Nanobody variants against a PqqD family protein

Our target is a PqqD family protein from Pseudomonadota: MNLTDRVAIPAQVMARQVGKETVILDLASGTYFGLDPVGARIWILLSEGKTVGEICRTMLDEYEVEPAPLEKDVLSLLQTLERQGLVKIEAA

Our starting binder is a nanobody, a single antibody domain: EVQLVESGGGLVQPGRSLTLSCAASGFTEGIVLRGWYRQAPGKQRELVAAIIEDETGYADSVKGRFTISRDNAKNSIYLQMNSLRPEDTALYYCAAVKVSIDKDYWGQGTQVTVSS

In silico complex, binder last:
């Protein structure tokens, strides 16, 4: 996974912010996934078409965390979402 | 712990309608009622309809026939099932989630049987 990669959301995947959290559902598989407030912010950024690198940079601007742990958490979340079929990682 | 109770199932003839209800009670803090699933004998549980906040979605097999709705004041969701067909025969489950602990909640289900 490269920082220039983009993230696509399949057309059958619906998501809504509920409070500070996000609930994601794949209408074809019925798979549910929940995101805490940090994950919900990442979801908003990927929904805006940002690259992996842009997501990390934006998150570093918004949160008081070290770059390496943040990048690890962002990549881990995206990989998990891809395994669940809720996103597709696309090379630039 | 939250409790989900489905109701409104029954035996009906093809072409008829039913309305299912699901009410959440108990510890409902942080609980999001998210939709209806069904499981026919010998099949996997499948999504029928979803509702999250103001957005709804439906399985292709029920689009145009089923409508999901929510009543926040009653902690309830509903499934209006029109033009029922024998293939709609299943045990219908309400589903909810608590995102903070990544936990799914399911009711015991209400049986819908569509037969001549």

The site lies almost entirely on the target's β-strands. They present the nonpolar side chains of Met14, Val18, Val23 and Leu25, the ring of Tyr32, and the charges of Arg16 and Glu21, with Leu27 on an adjoining loop. The nanobody meets this surface with its three binding loops, CDR1, CDR2 and CDR3, and part of its framework. Numbering runs sequentially along each chain and follows no antibody scheme.

All the structures and binding effects we will see are computed, so any of them may be mistaken. Each candidate is built on, and compared with, the best design so far, which we call the template.

Candidate 1. We begin in CDR1 with V32N, replacing a valine that rests against the target's Val18. The result is a predicted gain, and this becomes the template. Asn32 reaches both Val18 and Val23, while the binder's Leu33 settles onto the target's Leu25 and Tyr32, and its Val99 onto Val23. The binder's Arg34 and Tyr37 lose their contacts. The benefit may come from this reseating more than from the amide itself.

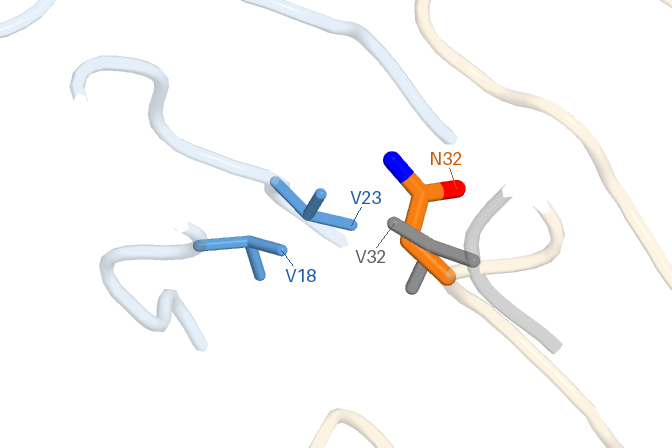
V32N beside the target's Val18 and Val23, with the old side chain in gray, the new one in orange and target residues in blue. Throughout, dashed lines are the polar contacts of just the one model drawn; the discussion ignores those that don't recur across predictions.

Candidate 2. Here E55R and Y58R in CDR2 join V99I in CDR3. In the template, Glu55 touches the target's Met14 and forms a salt bridge with Arg16, Tyr58 grazes Leu27, and Val99 lies against Val23 and Tyr32. Predicted affinity falls. Ile99 extends to the target's Phe33 and Gly34, but the hydrogen bonds of CDR3 are reshuffled, and Arg55 puts a positive charge beside Arg16. Repulsion is a plausible cause, though the substitutions cannot be separated.

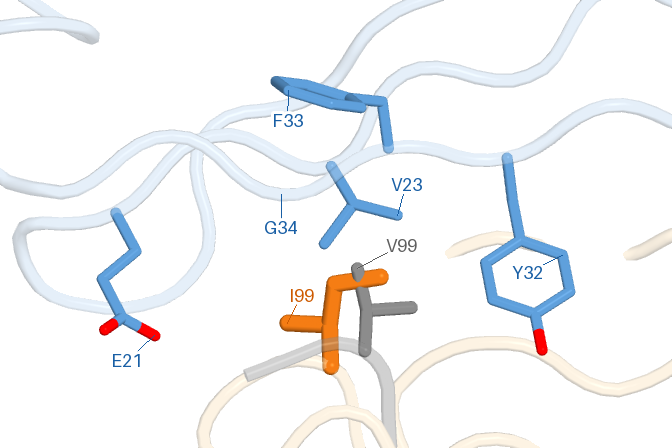
V99I with the target's Glu21, Val23, Tyr32, Phe33 and Gly34.

Candidate 3. G57V adds a side chain to a CDR2 glycine that only brushes the target's Met14 and Leu27. The candidate underperforms badly in silico. Val57 does engage both residues, but the binder's Leu33, Leu47 and Glu53 each give up a contact. Glycine probably allows a close approach, or a backbone shape, that valine cannot match.

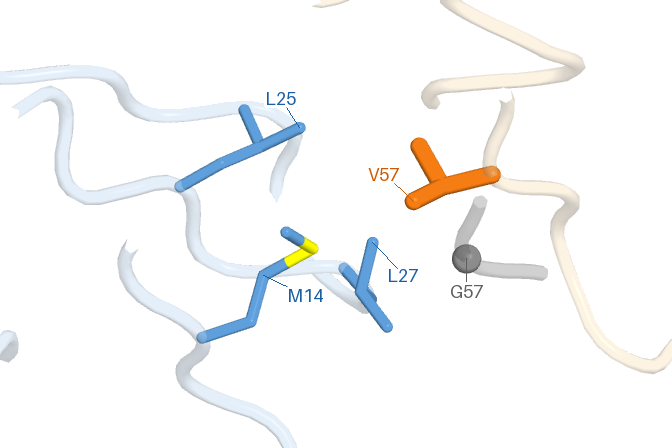
G57V near the target's Met14, Leu25 and Leu27.

Candidate 4. Back in CDR1, N32Y puts an aromatic ring where asparagine meets the target's Val18 and Val23. We see a large predicted loss. The new tyrosine finds no stable partner, and although the binder's Ile31 picks up Val18, contacts are lost in all three loops. The ring seems too big for the space.

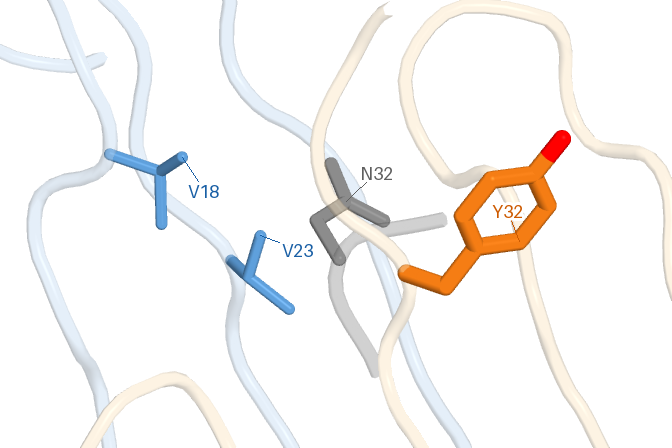
N32Y beside the target's Val18 and Val23.

Candidate 5. With G57W, the CDR2 glycine skimming the target's Met14 and Leu27 becomes tryptophan. Predicted affinity falls steeply. Trp57 lies against both and against Arg16, but that arginine loses its contact with the binder's Glu53 and its salt bridge to Asp54. As with valine, bulk here appears to buy local contact at the expense of the wider interface.

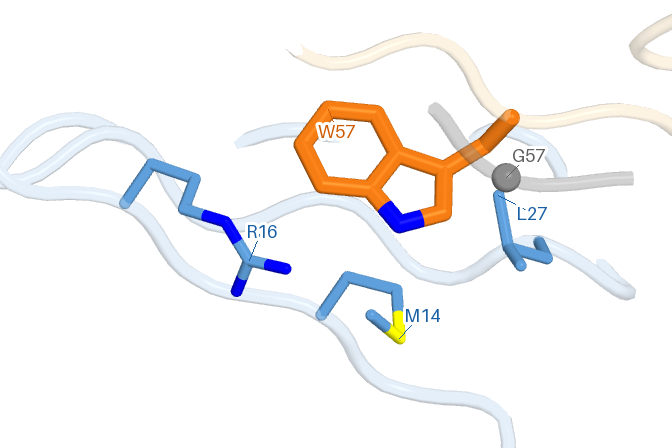
G57W with the target's Met14, Arg16 and Leu27.

Candidate 6. Now take V99K, at the CDR3 valine that sits on the target's Val23 and Tyr32. The predicted loss is large. Lys99 only grazes Val18 and Glu21, and in CDR1, Asn32 lets go of the target's valines and Leu33 of Leu25. A charged side chain is costly to bury, which may explain why lysine leaves this nonpolar patch.

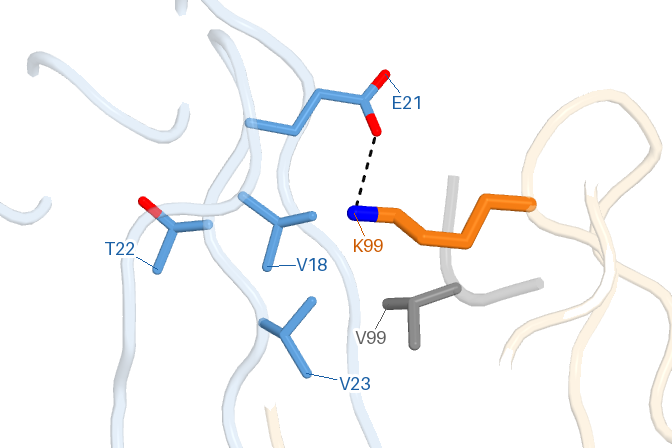
V99K, with the old binder laid onto the new pose, near the target's Val18, Glu21, Thr22 and Val23.

Candidate 7. A50F, E55M and G57M all fall in CDR2. Ala50 lightly touches the target's Leu25, Glu55 pairs with Arg16 and contacts Met14, and Gly57 brushes Met14 and Leu27. In silico, this combination underperforms by a wide margin. No reliable bound arrangement emerges, so we have no contacts to interpret. Crowding would fit the earlier results at position 57, but any of the three could contribute.

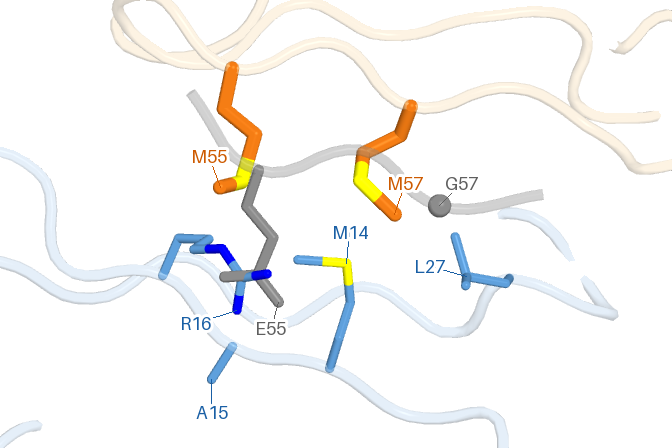
G57M and E55M near the target's Met14, Ala15, Arg16 and Leu27.

Candidate 8. K103Y replaces a CDR3 lysine in marginal contact with the target's Tyr32. Predicted affinity is essentially unchanged, and we keep the template. Tyr103 makes no lasting contact, suggesting that this position contributes little to the interface.

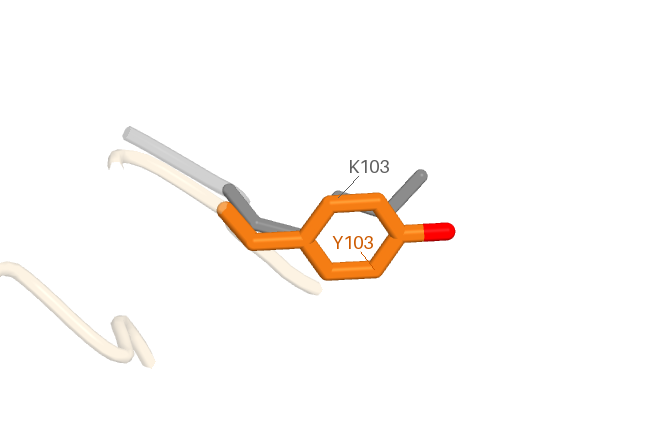
K103Y, with no target residue close enough to be drawn.

Candidate 9. E55L exchanges the CDR2 glutamate, which touches the target's Met14 and forms a salt bridge with Arg16, for leucine. Predicted affinity rises, and we carry the substitution forward. Leu55 lies against the same two residues without the charge pairing. Why might that help? Exposed salt bridges are often worth little, and leucine suits both methionine and the hydrocarbon stem of arginine. The binder's Asp54 also remains to pair with Arg16.

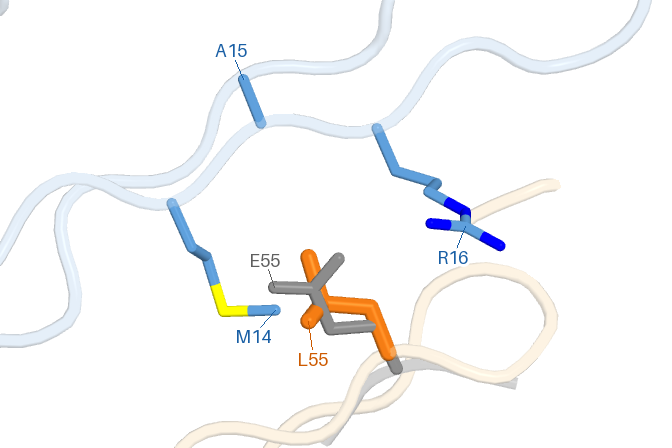
E55L beside the target's Met14, Ala15 and Arg16.

Candidate 10. Y58R in CDR2 comes with V97I and D104E in CDR3. Tyr58 skims the target's Leu27, Val97 rests on Tyr32, and Asp104 hardly reaches that ring. This candidate outperforms the template in silico and takes its place. Ile97 stays on Tyr32, Glu104 now lies against it and forms a hydrogen bond, and Arg58 remains peripheral. Longer side chains around the tyrosine are a likely reason, but the credit belongs to the set.

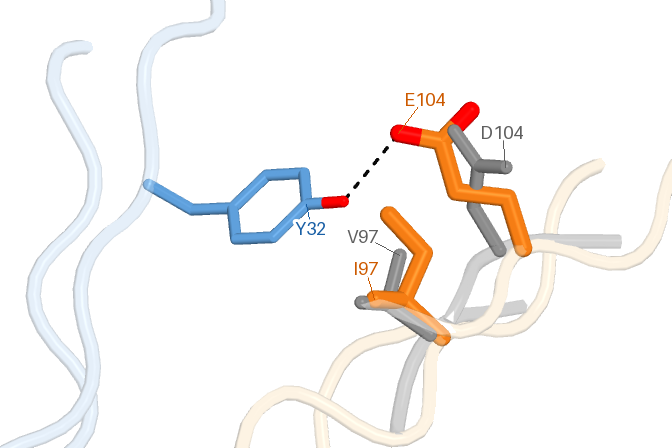
V97I and D104E around the target's Tyr32.

Candidate 11. Consider L33R, at the CDR1 leucine that contacts the target's Leu25 and Tyr32. Predicted affinity falls sharply. The nanobody can no longer be placed on the target with confidence. We can only infer that a long, charged side chain is poorly tolerated in this nonpolar part of the interface.

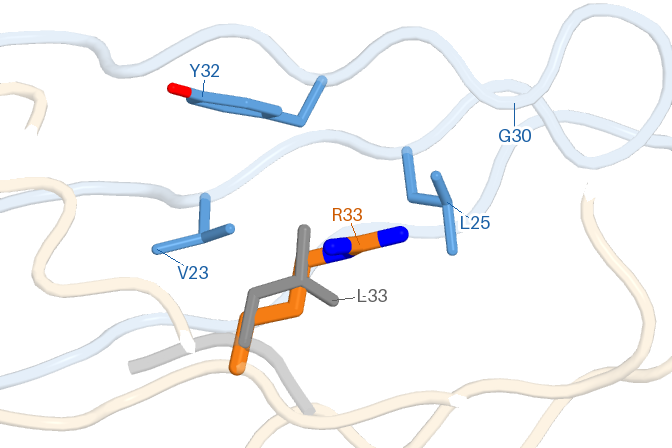
L33R near the target's Val23, Leu25, Gly30 and Tyr32.

Candidate 12. I52W, D54E and L55D alter the stretch of CDR2 facing the target's Arg16. Ile52 touches it along with Met14 and Val23, Asp54 supplies the salt bridge, and Leu55 lies on Met14 and Arg16. A large predicted loss follows. Trp52 spreads to Val18 and Leu25 and hydrogen-bonds to the backbone of Val23. Glu54 disengages, while Asp55 takes over the salt bridge but leaves Met14. Bulk at 52 or the relocated charge could be responsible.

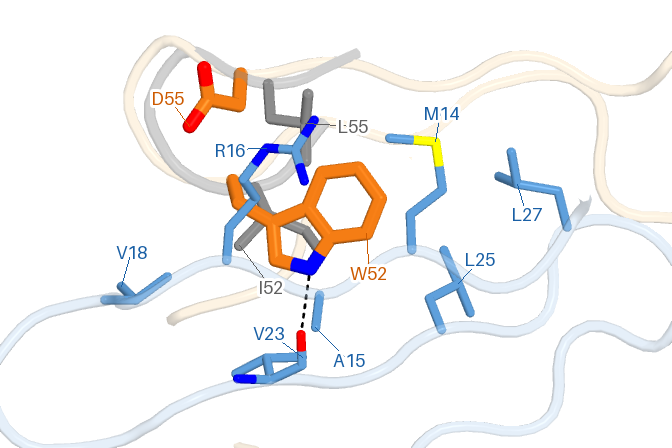
I52W and L55D with target residues including Met14, Arg16, Val18, Val23 and Leu25.

Candidate 13. In CDR3, D102Y replaces an aspartate that leans on the target's Tyr32 and hydrogen-bonds to it. The two designs come out about level in silico, so the template stands. Tyr102 still touches the ring, but its hydrogen bond goes to the backbone of the target's Gly34. That looks like an even trade.

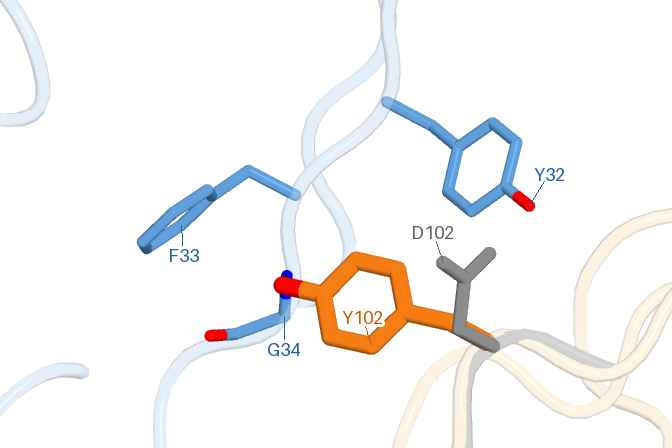
D102Y beside the target's Tyr32, Phe33 and Gly34.

Candidate 14. L33I in CDR1 accompanies I52V and T56V in CDR2. Leu33 contacts the target's Leu25 and Tyr32, Ile52 meets Met14, Arg16 and Val23, and Thr56 grazes Met14. The outcome is a predicted loss. Ile33 adds Val23, Val52 swaps Arg16 for Leu25, and the binder's Asn32 slips off Val18. Small changes of shape may together disturb the fit, though we cannot single one out.

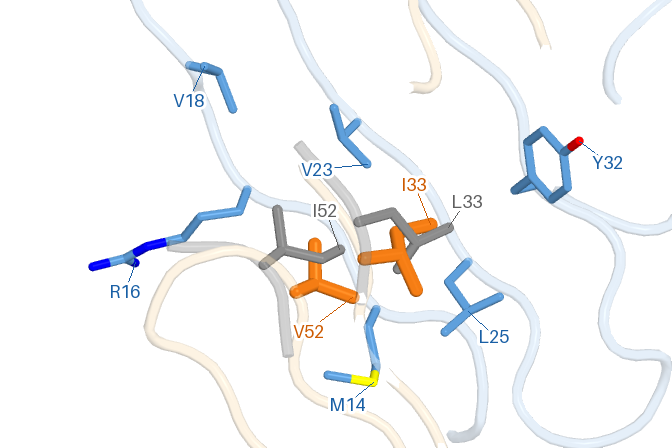
I52V and L33I with the target's Met14, Arg16, Val18, Val23, Leu25 and Tyr32.

Candidate 15. Now we see I52V alone, shortening the CDR2 isoleucine that meets the target's Met14, Arg16 and Val23. Predicted affinity holds about steady, and the template keeps isoleucine. Val52 retains the same partners, so the extra carbon appears dispensable. The previous loss therefore probably involves L33I, T56V or the combination.

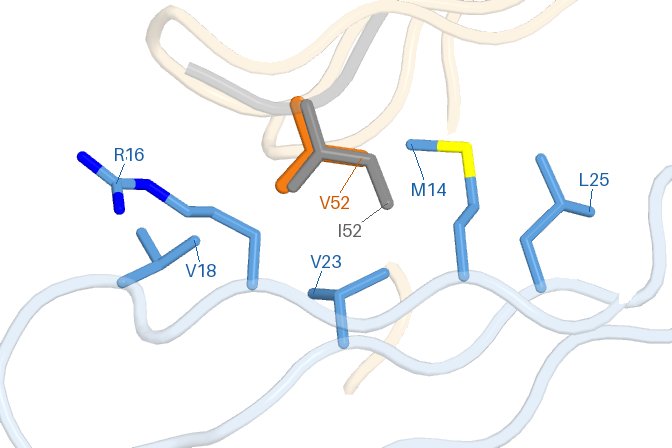
I52V among the target's Met14, Arg16, Val18, Val23 and Leu25.

Candidate 16. R58Y restores the CDR2 tyrosine, alongside V99L and D102N in CDR3. Arg58 brushes the target's Leu27, Val99 sits on Val23 and Tyr32, and Asp102 hydrogen-bonds to Tyr32. The candidate underperforms in silico. Positions 58 and 99 keep their partners, but Asn102 loses the hydrogen bond and scarcely reaches the ring, and the binder's Asn32 leaves Val18. Either lapse might matter, and no single substitution can be blamed.

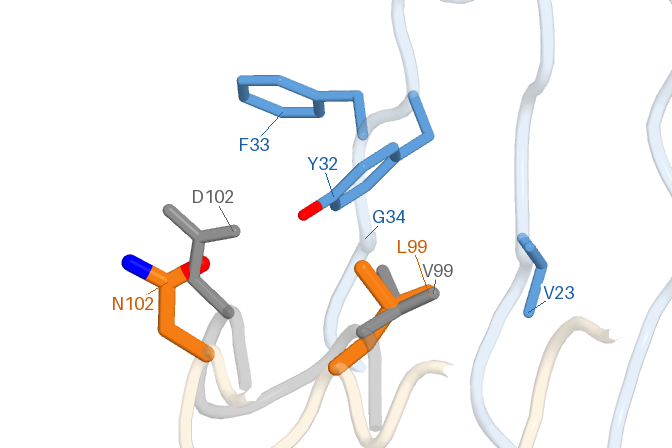
V99L and D102N near the target's Val23, Tyr32, Phe33 and Gly34.

Candidate 17. I52Y places tyrosine where the CDR2 isoleucine contacts the target's Met14, Arg16 and Val23. Predicted affinity falls a long way. The nanobody shifts on the target, with Tyr52 now against Arg16, Leu25 and Leu27, and CDR1 loses its hold on Val18, Val23 and Leu25. Together with the tryptophan candidate, this suggests that an aromatic ring is too bulky here.

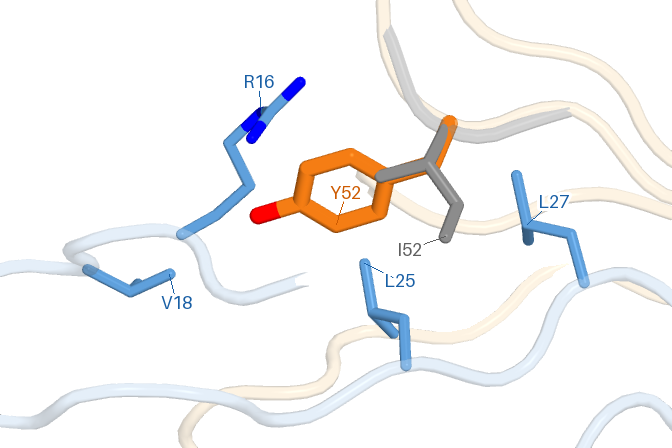
I52Y, with the old binder laid onto the new pose, near the target's Arg16, Val18, Leu25 and Leu27.

The best of the series is candidate 10, carrying V32N, E55L, Y58R, V97I and D104E. It shows a large predicted gain over the start, and its interface is modelled with confidence.

Here is its sequence: EVQLVESGGGLVQPGRSLTLSCAASGFTEGINLRGWYRQAPGKQRELVAAIIEDLTGRADSVKGRFTISRDNAKNSIYLQMNSLRPEDTALYYCAAIKVSIDKEYWGQGTQVTVSS

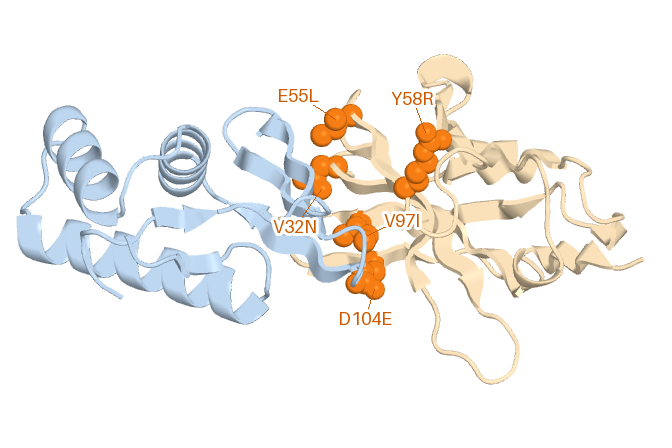
The whole final complex, with the target in pale blue, the binder in pale orange and the side chains that differ from the start as orange spheres.

So what does this target want from a binder? The predictions favor moderately sized aliphatic side chains across its nonpolar strands. The binder's Leu33 and framework Leu47 cover the target's Leu25, Val99 sits on Val23 and Tyr32, and isoleucine or valine at 52 spans Met14, Arg16 and Val23. At binder position 32, asparagine is preferred to valine, and strongly to tyrosine.

Around the target's Arg16, the favored arrangement is a salt bridge from Asp54, flanked by Glu53 and a nonpolar Leu55. Around the target's Tyr32, it is contact from Ile97 and hydrogen bonds from Asp102 and Glu104. Tyrosine serves about equally at 102, and the evidence for Ile97 and Glu104 comes only as a set with Arg58.

The predictions argue against positive charge at binder positions 33 and 99, aromatic rings at 32 and 52, and bulky replacements for Gly57. Less firmly, they disfavor arginine at 55. A larger side chain often touches more of this target while dislodging its neighbors, so judge each substitution by what happens across the whole interface.